User: The target is a DUF2493 domain-containing protein from Klosneuvirinae.

Target sequence: MVNEKHVGIVGYRDYHNYNEFCKIIKEWILKNGNIDMIISGGCKGTDTLAEKYAKENNIPIKLFLPDWDKYGDSAGPIRNKEIVNSSTHLIALPSKKSKGTYTTIQMAKKKKIPIMEKCID

Starting minibinder: DEEEEEEEINEEIERRFRGAFEAVDILVDAYLDDEDEEDKEERLERFIAQITSLIEDVFEFFKKKGGRSYYSAGYYEALARYILDFVEERLNQ

This is the structural model for those sequences.
Amino acid sequence: MVNEKHVGIVGYRDYHNYNEFCKIIKEWILKNGNIDMIISGGCKGTDTLAEKYAKENNIPIKLFLPDWDKYGDSAGPIRNKEIVNSSTHLIALPSKKSKGTYTTIQMAKKKKIPIMEKCID
Amino acid sequence: DEEEEEEEINEEIERRFRGAFEAVDILVDAYLDDEDEEDKEERLERFIAQITSLIEDVFEFFKKKGGRSYYSAGYYEALARYILDFVEERLNQ
Repeated sequence: MVNEKHVGIVGYRDYHNYNEFCKIIKEWILKNGNIDMIISGGCKGTDTLAEKYAKENNIPIKLFLPDWDKYGDSAGPIRNKEIVNSSTHLIALPSKKSKGTYTTIQMAKKKKIPIMEKCID
Repeated sequence: DEEEEEEEINEEIERRFRGAFEAVDILVDAYLDDEDEEDKEERLERFIAQITSLIEDVFEFFKKKGGRSYYSAGYYEALARYILDFVEERLNQ
């Protein structure tokens, strides 16, 4: 059976190098095959690059926006768990300064989904 | 309507309690399940910073709402103590 690949893309909030981002995604596709859906947290940096990539390549995208008004700072971890639960694969682009991205990576490891991790600094 | 306003504030506070406990559980589980032993100190520092931020966020939220809710300042302190006790229990397992 052909299984769809729903790829969560998470990473650093100040990552803006779209050309490098595209190369990373193409490398992933070379190893894993086409992306059927991108899953994003809808925030700045990596999340914005993922949205741009999805739009330019006509890939469906699903957004899990943090509800800051409802949960305050707790919205971050809660939303990241939703991303992992909806993902079959994860691409993680942390900075050495990242906190939430590393938590998301550990959640994905526990769920035993494949992860491509690439620190961008 | 004063009664409707108070009920809305209490519901908002309850959501924040539930969210905070859920977030703590997520962070603790992620920290305990980490397989990388080489960066142990850095991982601990990130974890502590995340827990501290959540506790501070809850305190600041309740400071803004506490005078208009049946939840008291003691509730904020009990929540913080509960979260710290929960974290300590999980770290000793």

Model: All structures and effects described here are a model's predictions, plausible but unverified by experiment.

User: The first candidate changes E to A at binder position 4, in helix 1, with no lasting target contact. Should it go into affinity maturation?

Model: Optional; predicted binding seems unaffected. A4 also stays clear of the target, and the starting sequence remains the working design.

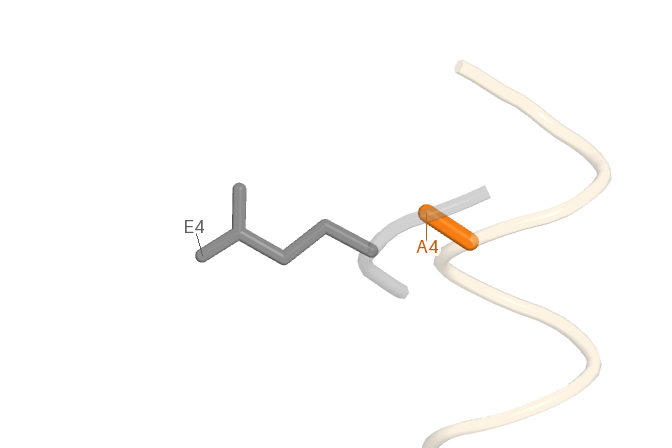
E to A at position 4, old side chain gray and new orange, with no target residue (otherwise blue) near enough to draw. Throughout, dashed lines are the polar contacts of just the one model drawn; some don't hold up in repeat predictions, and the text doesn't count them.

User: Before I order E to L at position 22, which rests on target I78, does it hurt binding?

Model: No, it is predicted to be essentially neutral and is not kept. L22 still meets I78, suggesting that glutamate's carbon stem already provides enough packing.

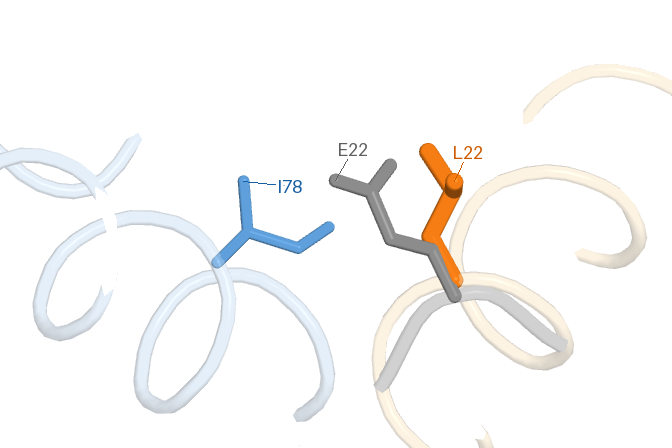
E to L at position 22, beside target I78.

User: Binder A49, in helix 2, touches target K99. Would A to D at position 49 bind better or worse than the working design?

Model: Neither; it is predicted to bind about the same, so A49 stays. D49 adds a salt bridge to K99, perhaps offset by the cost of taking water away from both charges.

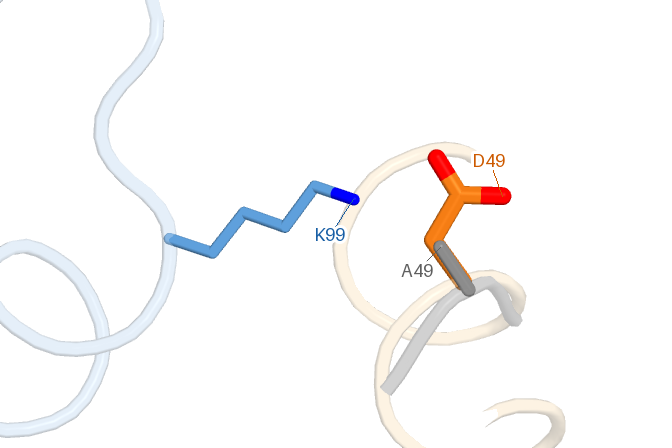
A to D at position 49, beside target K99.

User: Next come Q to I at position 50, L to I at position 54 and Y to A at position 82. Q50 touches target K99 and hydrogen-bonds to T103, L54 meets target D73 and S74, and Y82 has no lasting contact. Briefly, the effect on binding?

Model: A predicted improvement, making this the working design. I50 keeps K99 but loses the hydrogen bond, I54 keeps both partners, and A82 stays off the interface. Binder A30 gains target Q106, while binder I26 leaves target P77. The helices may seat better, but no single substitution can be credited.

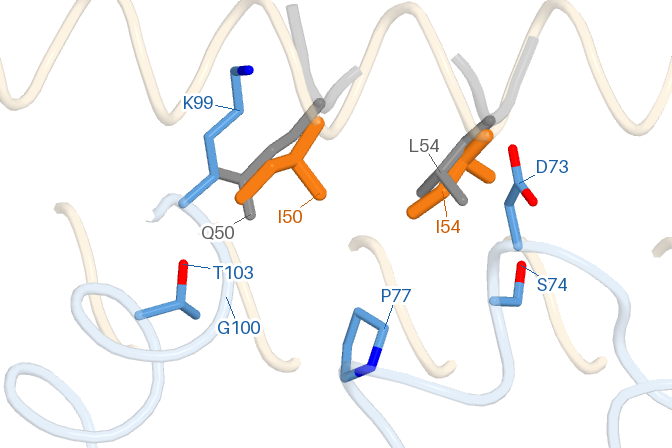
Q to I at position 50 and L to I at position 54, near target D73, S74, K99 and T103.

User: Binder I26 lies against target I78, K81 and M107. After I to V at position 26, does binding go down?

Model: Yes, predicted binding falls sharply. V26 retains K81 and M107 but loses I78, so isoleucine's extra carbon probably completes an important hydrophobic fit.

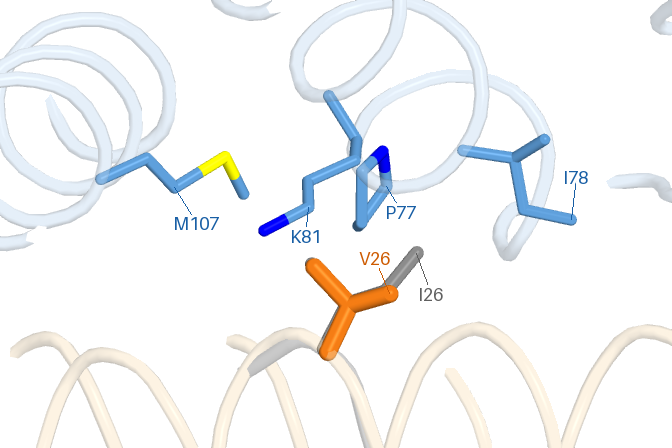
I to V at position 26, among target P77, I78, K81 and M107.

User: Should I to E at position 26, on that same patch, go into maturation?

Model: No; it seems to undermine predicted binding severely. No reliable bound arrangement emerges, probably because a charge suits I78 and M107 poorly, even with K81 nearby. I26 stays.

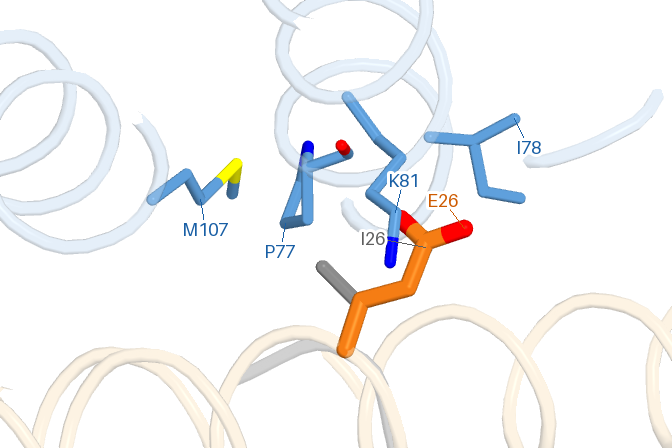
I to E at position 26, overlaid on the earlier pose near target I78, K81 and M107.

User: Binder D33 forms a salt bridge with target K110. Before I order D to A at position 33, does it hurt?

Model: No, it is actually predicted to help, and joins the working design. A33 still touches K110, binder D29 now reaches it too, and binder D34 gains a salt bridge to target K109. Thinning this acidic cluster may let the remaining charges pair better.

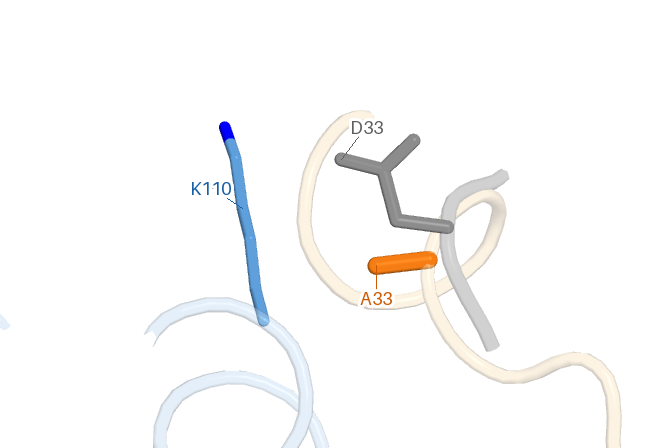
D to A at position 33, beside target K110.

User: Binder R16 leans on target Y71. Would R to W at position 16 bind better or worse?

Model: Worse, by prediction. W16 contacts target K70, Y71 and G72 and hydrogen-bonds to the backbone of D69 and K70. However, binder D29 loses K110 and binder D57 loses G72, so the bulky ring may shift the whole binder.

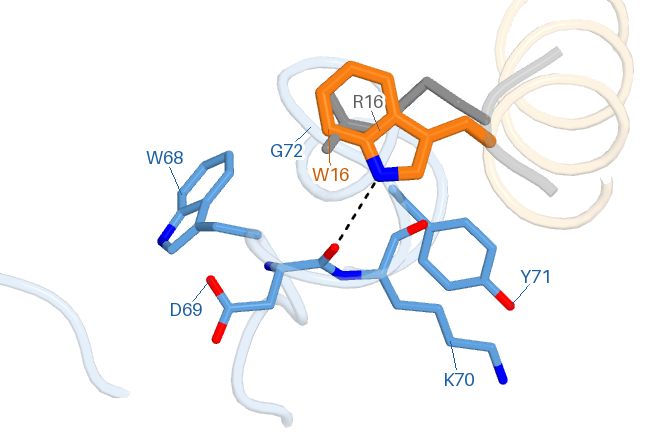
R to W at position 16, near target W68 through G72.

User: Briefly: R to E at position 16, again at target Y71, and binding?

Model: It greatly impairs predicted binding, leaving no dependable placement. An acid may be repelled by nearby target D69 and D73.

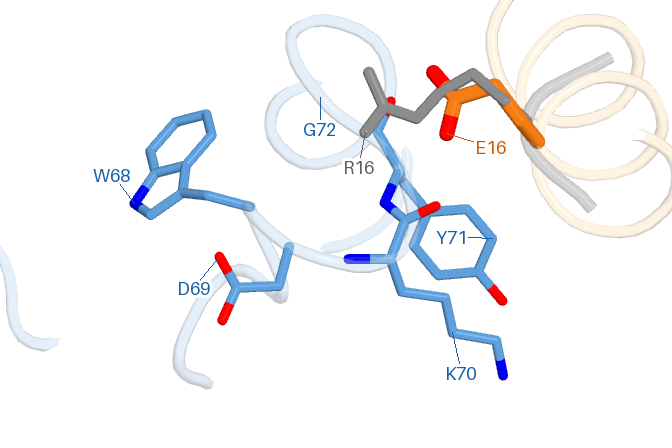
R to E at position 16, overlaid on the earlier pose near target W68 through G72.

User: Take R to Q at position 16, A to V at position 30 and I to V at position 54. On the target, R16 touches Y71, A30 touches Q106 and M107, and I54 touches D73 and S74. Does binding drop?

Model: Yes, steeply in the prediction. Q16 moves to target G72 and D73, V30 keeps its partners, and V54 only grazes S74. Binder A23, I26 and L27 lose target S74, M107 and P77 respectively. This suggests disturbed central packing, with no one substitution isolated as the cause.

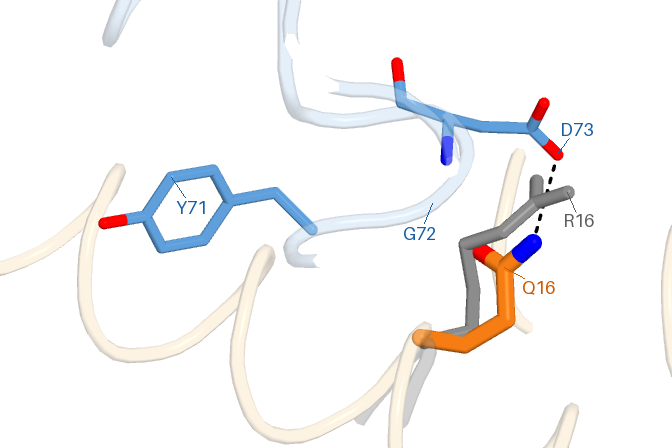
R to Q at position 16, near target Y71, G72 and D73, with the old binder overlaid on the new pose.

User: Binder A23 sits against target S74 and P77. Should A to E at position 23 go into maturation?

Model: No; it is expected to weaken binding drastically. The model finds no convincing complex, probably because this snug spot cannot house a long, charged side chain.

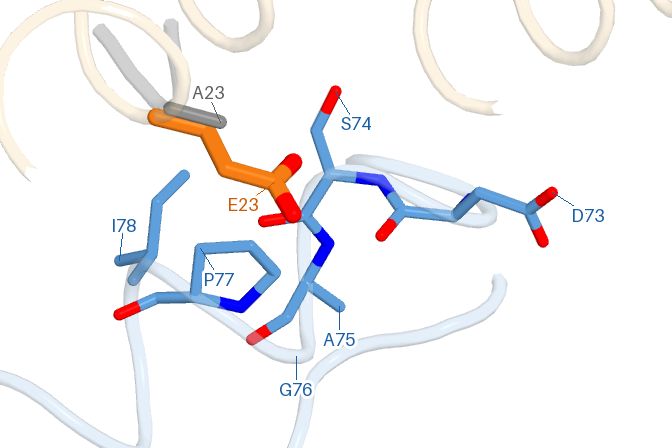
A to E at position 23, overlaid on the earlier pose near target S74, P77 and I78.

User: Another candidate combines A to E at position 20, D to S at position 34 and R to A at position 46. A20 brushes target S74, loop residue D34 bonds with target Q106 and K109, and R46 lies along target K99 and Y102. Before I order it, does it hurt?

Model: Yes, predicted binding suffers badly, with no trustworthy docking. Crowding near S74 or removal of the D34 and R46 contacts could each be responsible.

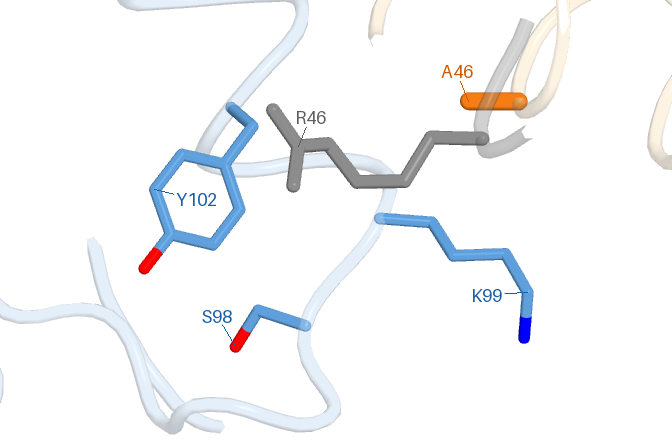
R to A at position 46, overlaid on the earlier pose near target S98, K99 and Y102.

User: What about R to F at position 16, L to M at position 27 and A to G at position 30? On the target, R16 meets Y71, L27 meets P77 and T103, and A30 meets Q106 and M107. Better or worse?

Model: Far worse, the model predicts, and the binder's placement becomes uncertain. Glycine may loosen helix 1 and the other substitutions may disrupt packing, but their effects cannot be separated.

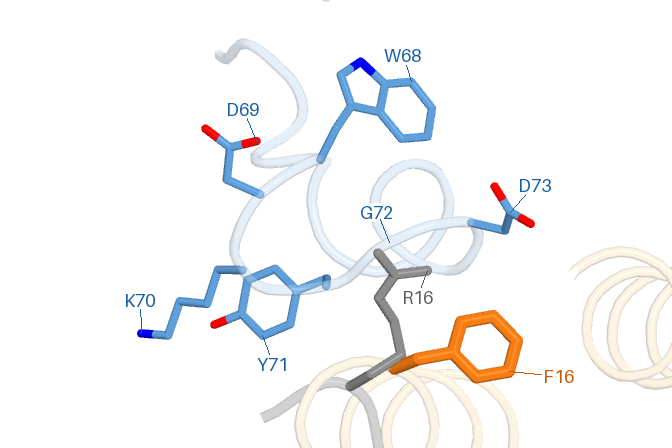
R to F at position 16, near target W68 through D73.

User: Briefly: A to V at position 23, facing target S74 and P77, and binding?

Model: A large predicted loss, with no clear binding mode. Even a modest, uncharged enlargement is poorly tolerated, which points to limited space.

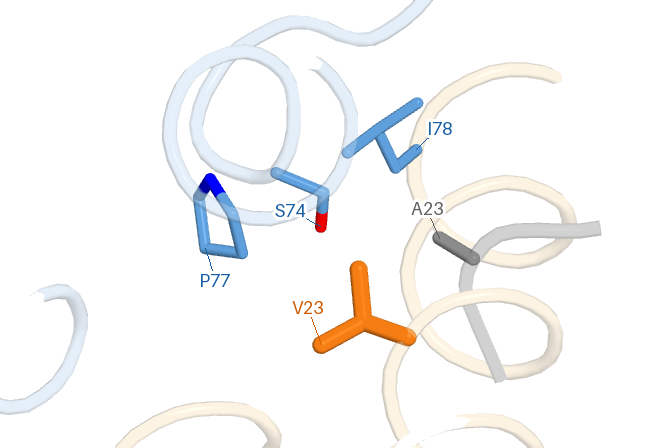
A to V at position 23, near target S74, P77 and I78.

User: Consider R to W at position 16, D to E at position 29 and I to E at position 50. R16 touches target Y71, D29 salt-bridges target K110, and I50 touches target K99. Does binding go down?

Model: Yes, it is expected to fall. W16 hydrogen-bonds to Y71's backbone, E29 keeps the bridge, and E50 trades K99 packing for a hydrogen bond to target T103. Binder R15, A30 and I54 each lose packing, which may outweigh the new bonds, though individual contributions are unclear.

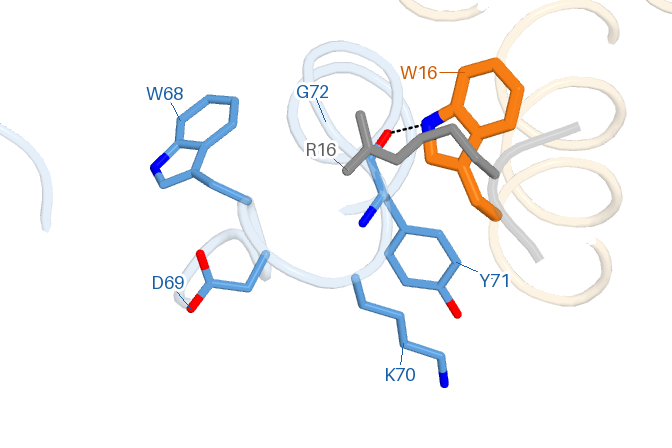
R to W at position 16, near target W68 through G72.

User: Should A to Q at position 23, against target S74 and P77, go into maturation?

Model: No; modelled binding seems much weaker, without a credible bound structure. Glutamine is neutral, so size again looks like the problem. A23 stays.

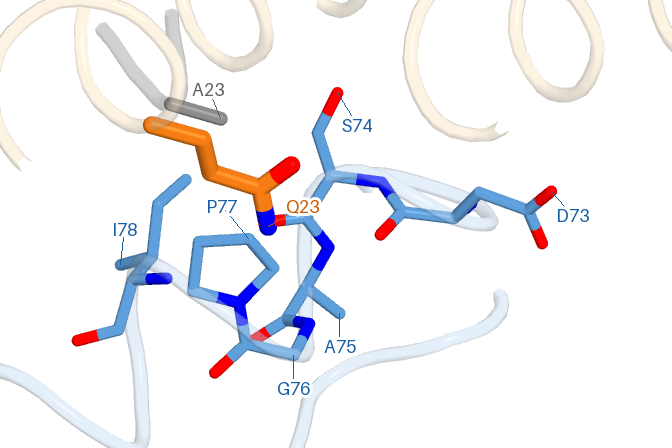
A to Q at position 23, overlaid on the earlier pose near target S74, P77 and I78.

User: Binder S53 hydrogen-bonds to target D73. Before I order S to N at position 53, does it hurt?

Model: No, the prediction is essentially neutral, and S53 is retained. N53 hardly reaches D73, suggesting that the hydrogen bond contributes little.

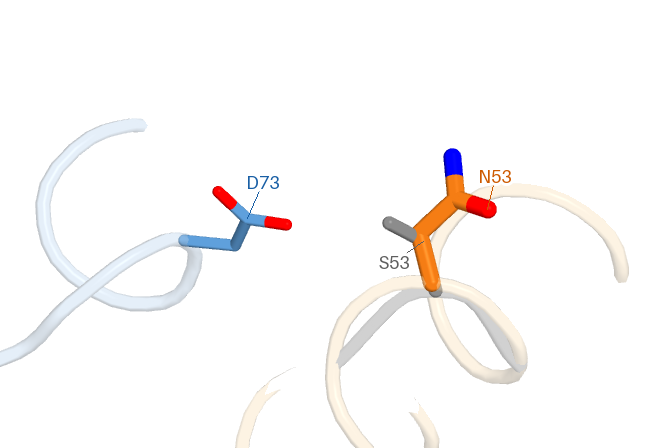
S to N at position 53, beside target D73.

User: Binder F86, in helix 3, has no persistent target contact. Would F to Y at position 86 bind better or worse?

Model: Better, according to the model, so it enters the working design. Y86 is also off the interface, and the contacts do not explain the gain.

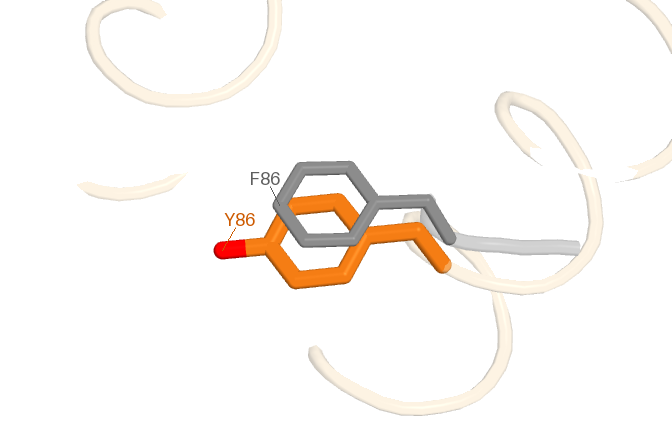
F to Y at position 86, with no target residue near enough to draw.

User: Briefly: A to Y at position 33, which touches target K110, and binding?

Model: It impairs predicted binding, so A33 stays. Y33 contacts target K109 and K110, while binder D34 loses its packing against K109. The ring may displace a useful neighbor.

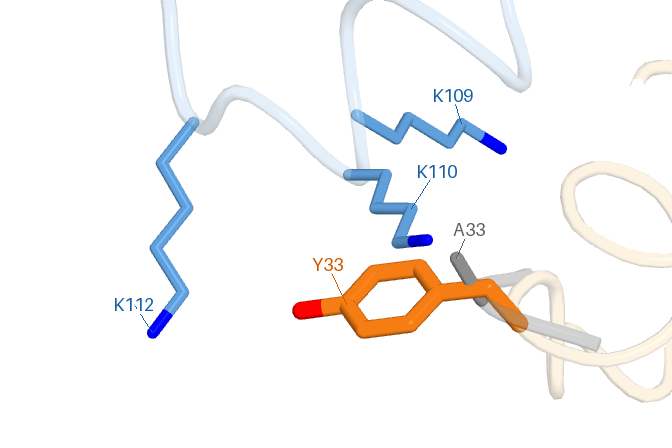
A to Y at position 33, near target K109, K110 and K112.

User: Which design is best overall, and what does this target want?

Model: The best is: DEEEEEEEINEEIERRFRGAFEAVDILVDAYLADEDEEDKEERLERFIAIITSIIEDVFEFFKKKGGRSYYSAGYYEALARAILDYVEERLNQ

It carries D to A at position 33, Q to I at position 50, L to I at position 54, Y to A at position 82 and F to Y at position 86. It is predicted to bind far better than the start, with a confidently modelled interface.

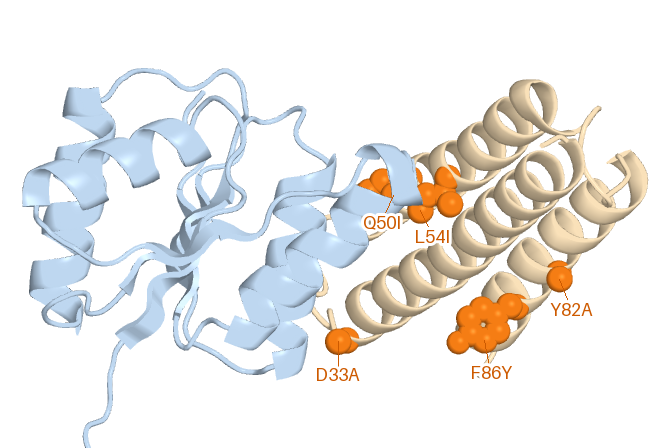
The final complex, target pale blue and binder pale orange, with substituted side chains as orange spheres.

The predictions favor a closely fitted, nonpolar face on binder helix 1: tiny A23 against target S74 and P77, and I26 reaching target I78, K81 and M107. Binder L27 and A30 extend that face, though neither is varied alone. At its ends, they favor R16 beside target Y71 and a small A33, with binder D29 and D34 engaging target K110 and K109.

On helix 2, binder R46 lies against target K99 and Y102, and I50 and I54 are favored as a set with A82. Binder Y86 is favored without touching the target.

The predictions argue against enlarging binder position 23, shortening or acidifying 26, placing tryptophan or glutamate at 16, or putting a bulky ring at 33. Extra hydrogen bonds and salt bridges bring no assured gain, especially when packing is lost elsewhere.